# Editing a minibinder against Acinetobacter TolA

## The starting design

The target was the protein TolA from Acinetobacter, possibly a single domain of it, and the binder was a 64-residue minibinder.

Target sequence: MAGSALTFASPADNSTATQIQPKKIAVSSENAPMATAKAYSAQDRREREQKVATAKRAATAEASHKSEVKRLASGAKTEIKHLILSHWEVPADSNEQKANARITLTSSGSIQSIAILDAPNRTFKNSIEKAIHSAAPFELPENPDARRESQVIYMSFHSK

Starting binder: SMQELEEQKVQLRIELKEALDAIQEAHDNGELDQFEKDEAQFKAYLEHKEAMEEVDAQMAELAQ

The binder's second helix lay across a target helix bearing Lys70, Ser74, Lys77 and Lys81, and across neighboring strands that included Asn100, Leu117 and Tyr154. A binder loop added a salt bridge to target Lys70. All structures and binding outcomes here were computed, and none was measured. Each mutant was compared with the working design, the best one so far.

## Y45R

Binder Tyr45 rested against target Asn100, Leu117 and Asp118. Replacing it with arginine left predicted affinity about the same, and the edit was not kept. Arg45 formed a salt bridge with Asp118, but the tyrosine's packing disappeared, as did contacts from binder Asp38 to target Met155 and binder Lys49 to target Leu117. Gains and losses may have cancelled.

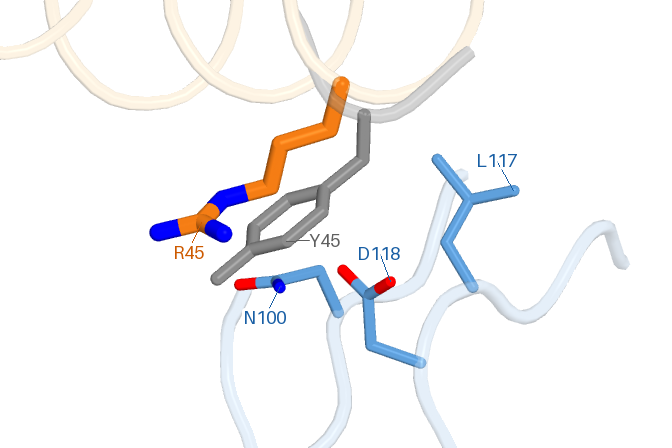
Y45R beside target Asn100, Leu117 and Asp118, with the old side chain gray, the new one orange and target residues blue. These views use one predicted model apiece and draw its polar contacts as dashes; some don't hold up in repeat predictions, and the text doesn't count them.

## D38M

Binder Asp38 formed a salt bridge with target Lys81 and packed against Tyr154 and Met155. With methionine there, predicted affinity was far lower, and the mutant was set aside. No reliable pose emerged, plausibly because a neutral side chain could not pair with the lysine's charge.

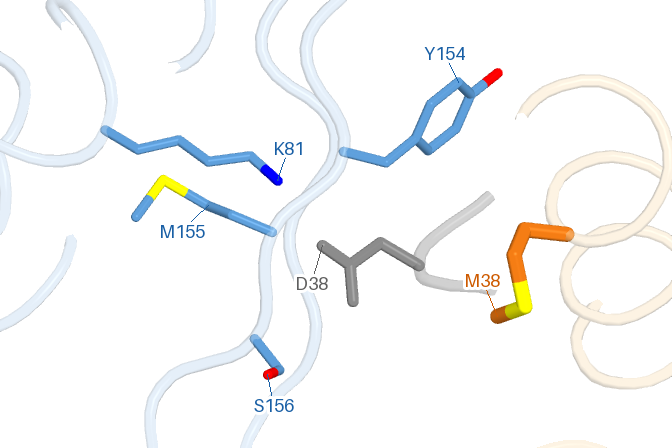
D38M laid onto the earlier pose, near target Lys81, Tyr154, Met155 and Ser156.

## F35Y

This edit added a hydroxyl to binder Phe35, which lay against Ser74, Lys77 and Lys81 on the target helix. The mutant was predicted to bind worse and was dropped. Tyr35 hydrogen-bonded to target Thr78 and still touched Lys81, but left Ser74 and Lys77. Accommodating the hydroxyl may have pulled the ring into a poorer position.

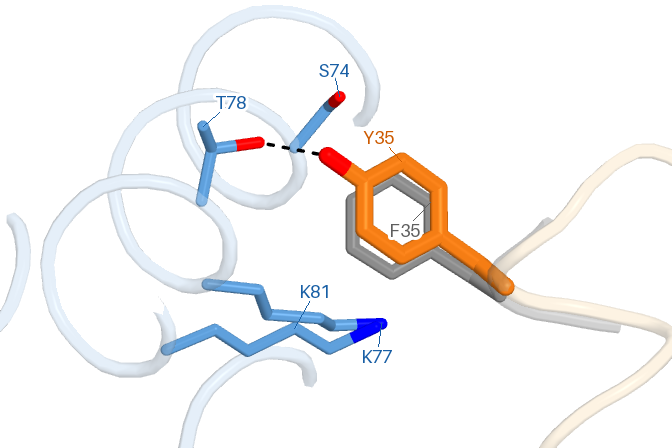
F35Y with target Ser74, Lys77, Thr78 and Lys81.

## E39M

Binder Glu39, which packed against target Tyr154, became methionine. The edit was predicted to diminish binding sharply, so Glu39 stayed. The mutant could not be placed with confidence. One packing contact hardly explains this, though the negative charge may have suited a site rich in basic residues.

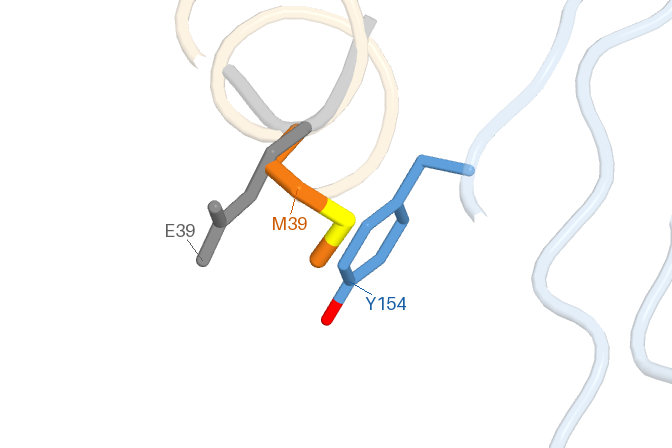
E39M superimposed on the earlier pose, beside target Tyr154.

## F42L

Binder Phe42 sat on the target's strands, touching Asn100, Ala101, Arg102, Ala115, Leu117 and Tyr154. Leucine in its place was predicted to bind much worse and was not adopted. No dependable pose was found. Although hydrophobic, leucine probably could not cover this broad patch as a flat ring did.

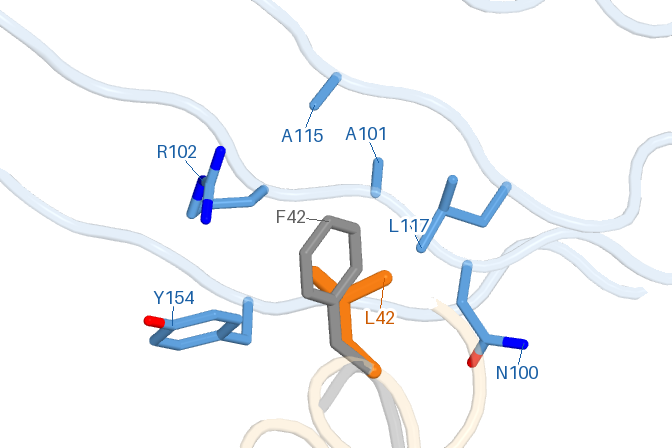
F42L laid onto the earlier pose, among target Asn100, Ala101, Arg102, Ala115, Leu117 and Tyr154.

## L46Y

Binder Leu46 made a hydrophobic contact with target Leu117. Exchanging it for tyrosine gave far lower predicted affinity, and leucine was retained. The binding pose became uncertain, perhaps because a long, rigid ring did not fit where the two leucines had met.

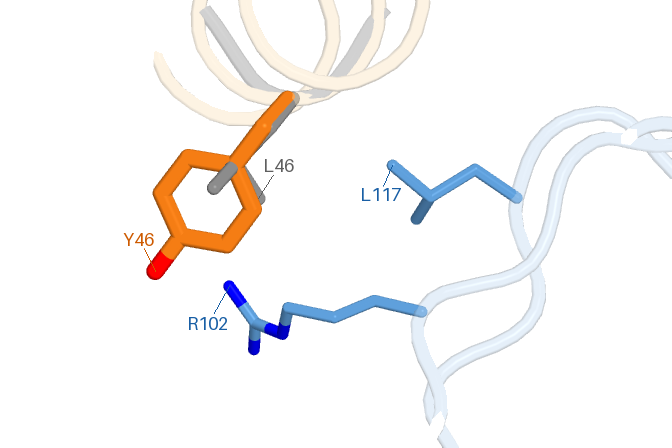
L46Y overlaid on the earlier pose, with target Arg102 and Leu117.

## D38N

Asparagine replaced binder Asp38, the partner of target Lys81, Tyr154 and Met155. This was predicted to diminish binding greatly and was not carried forward. The mutant had no trustworthy pose. Asparagine nearly matches aspartate in shape, so the missing charge was the likeliest cause.

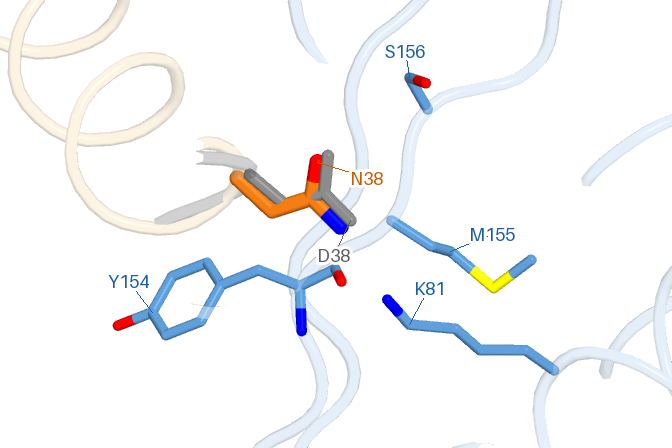
D38N on the earlier pose, alongside target Lys81, Tyr154, Met155 and Ser156.

## D38F

Here binder Asp38, ion-paired with target Lys81 beside Tyr154 and Met155, became phenylalanine. Predicted affinity was again much lower, and the edit was discarded. No convincing complex formed in the model, suggesting that an aromatic neighbor for Tyr154 could not stand in for the salt bridge.

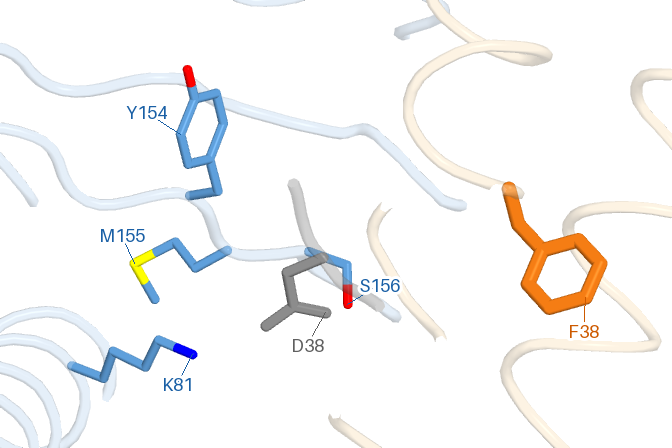
D38F superimposed on the earlier pose, with target Lys81, Tyr154, Met155 and Ser156.

## L46W

Tryptophan took the place of binder Leu46, which leaned on target Leu117. The mutant was predicted to bind far worse, leaving the working design unchanged. As with tyrosine, the pose was unresolved, consistent with too little room for a large aromatic side chain.

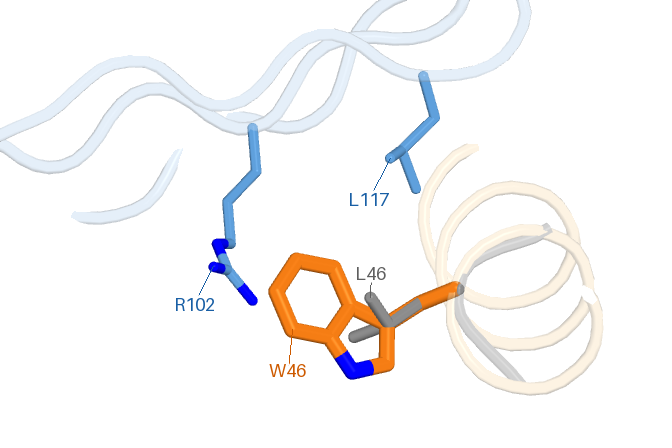
L46W laid onto the earlier pose, near target Arg102 and Leu117.

## F42V

Binder Phe42, whose ring spanned the strands from target Leu117 to Tyr154, was shortened to valine. Predicted affinity was far lower, so phenylalanine remained.

The binder shifted, with Val42 touching target Asn100, Tyr154 and Met155. Binder Phe35 gained contact with target Thr78, and binder Glu36 formed a salt bridge with target Lys70. However, binder Asp38 lost its salt bridge and its packing. The ring at position 42 thus seemed to hold the helix where Asp38 could reach its partners.

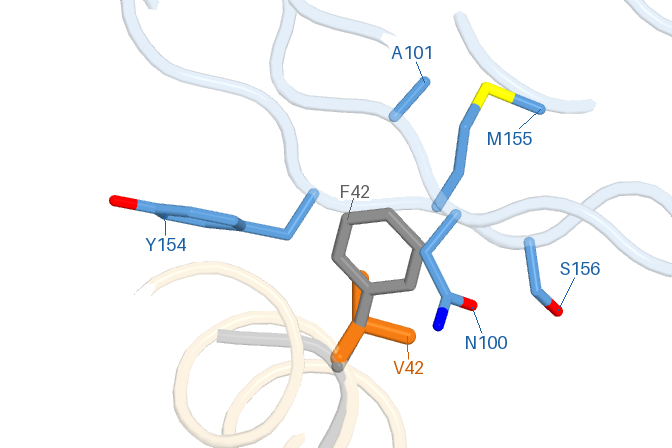
F42V with the old binder laid onto the new pose, showing target Asn100, Ala101, Tyr154, Met155 and Ser156.

## K43H

Binder Lys43, which only grazed target Tyr154, was changed to histidine. Predicted affinity was essentially unchanged, and the edit was not taken up. His43 hydrogen-bonded to Tyr154, but at the interface's edge such a bond may be worth little more than the bonds to water it replaces.

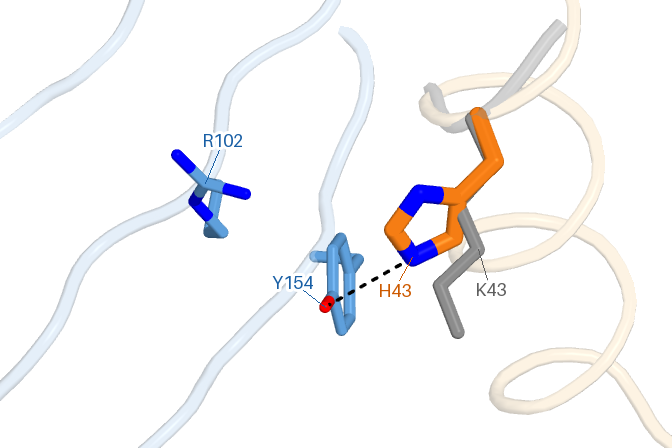
K43H beside target Arg102 and Tyr154.

## D38S

Serine was substituted for binder Asp38, which engaged target Lys81, Tyr154 and Met155. The edit was predicted to diminish binding severely and was left behind. Its pose could not be established. Neutral replacements had now fared alike whether small, large, polar or hydrophobic, strengthening the case for a negative charge.

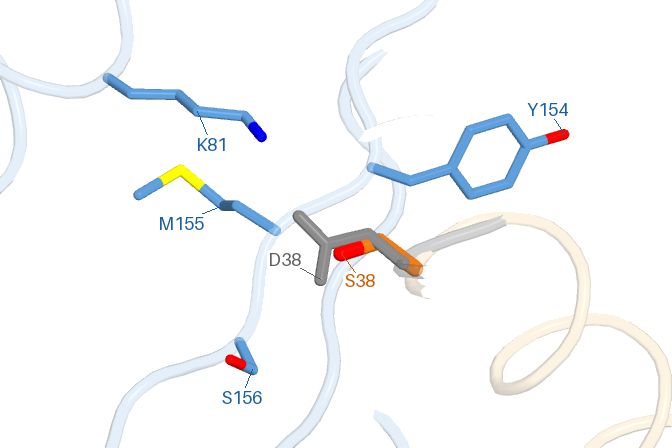
D38S overlaid on the earlier pose, near target Lys81, Tyr154, Met155 and Ser156.

## D33P

Binder Asp33, in the loop before the second helix, formed a salt bridge with target Lys70. Proline there was predicted to bind much worse, and aspartate was kept. No credible pose resulted. Proline both removes the charge and restricts the backbone, and either could have been responsible.

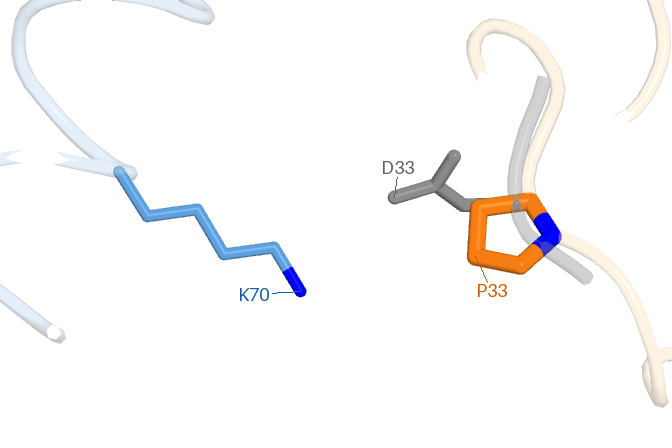
D33P with target Lys70.

## E39F

Binder Glu39, lying against target Tyr154, became phenylalanine. Predicted affinity was far lower, and the mutant went no further. Like the methionine mutant, it lacked a well-defined pose. Both results hinted that this position needed a polar or acidic side chain, though the contacts did not show why.

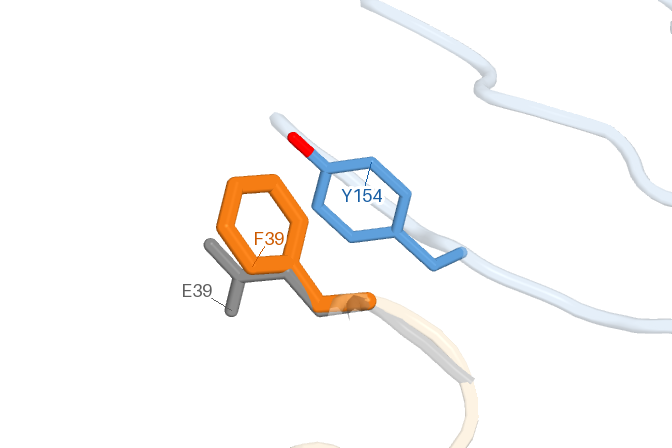
E39F laid onto the earlier pose, beside target Tyr154.

## F35N

Binder Phe35, resting on target Ser74, Lys77 and Lys81, was replaced with asparagine. The edit was predicted to boost binding, and this mutant became the working design.

Asn35 packed against Lys77 and hydrogen-bonded to Lys81, while binder Glu36 gained a salt bridge with target Lys70. Farther along, binder Tyr45 lost contact with target Leu117 and Asp118, and binder Lys49 with Leu117. A small amide probably suited this polar, lysine-rich surface better than either aromatic ring.

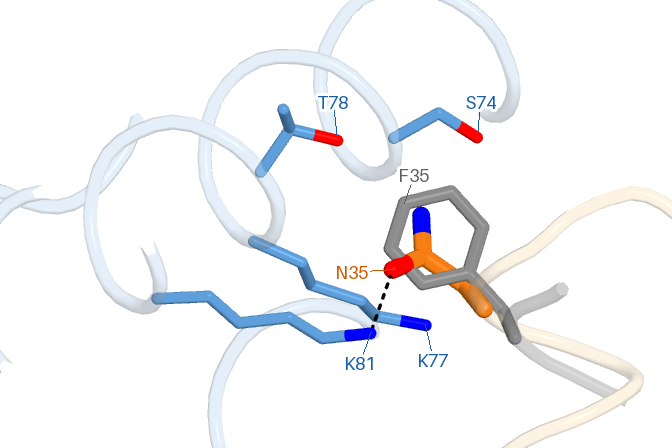
F35N against target Ser74, Lys77, Thr78 and Lys81.

## Y45K

In the working design, which now carried Asn35, binder Tyr45 touched only target Asn100. With lysine there, predicted affinity was higher, and the edit was kept.

Lys45 still packed against Asn100, added a hydrogen bond to it and formed a salt bridge with target Asp118. Arginine had made the same salt bridge without a predicted gain, so the extra engagement of Asn100 may have mattered. The backgrounds also differed, however, and the tyrosine now had less packing to lose.

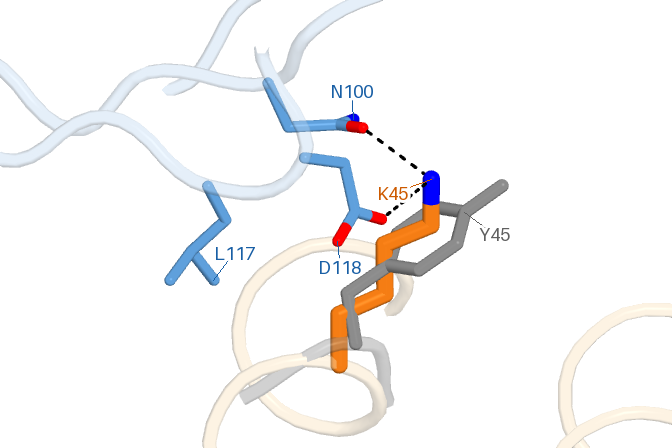
Y45K with target Asn100, Leu117 and Asp118.

## The final design

The best design combined F35N and Y45K and was predicted to bind far better than the start, with a confidently modelled interface.

Final binder: SMQELEEQKVQLRIELKEALDAIQEAHDNGELDQNEKDEAQFKAKLEHKEAMEEVDAQMAELAQ

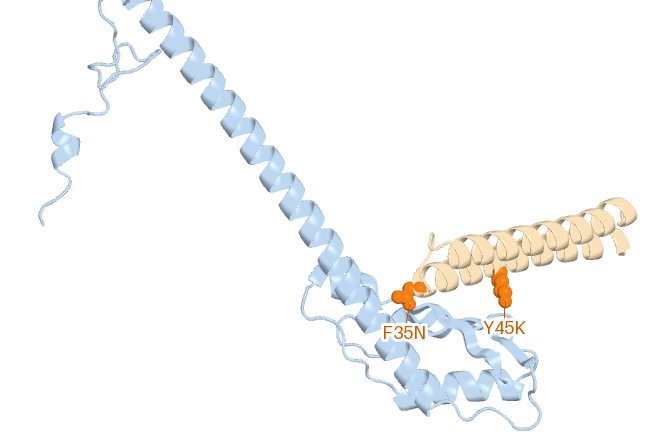
The whole final complex, with the target pale blue, the binder pale orange and the side chains that differ from the start as orange spheres.

## What this target wants

The predictions favor a binder helix with an aromatic anchor flanked by well-matched polar groups. Binder Phe42 covered the target's strands, and binder Asp38 paired with target Lys81. Smaller aliphatic residues at position 42 and neutral ones at 38 should be avoided.

Facing the target helix, the models prefer a small polar residue such as asparagine at binder position 35, with binder Glu36 reaching target Lys70. At the other end, they favor lysine at position 45, at least alongside Asn35, to engage target Asn100 and Asp118. Binder Leu46 and Lys49 both rested on target Leu117 in the final model.

The predictions disfavor large aromatics at binder position 46, hydrophobic replacements for Glu39 and proline at 33. An added hydrogen bond alone, as with Tyr35 or His43, was not enough to raise predicted affinity.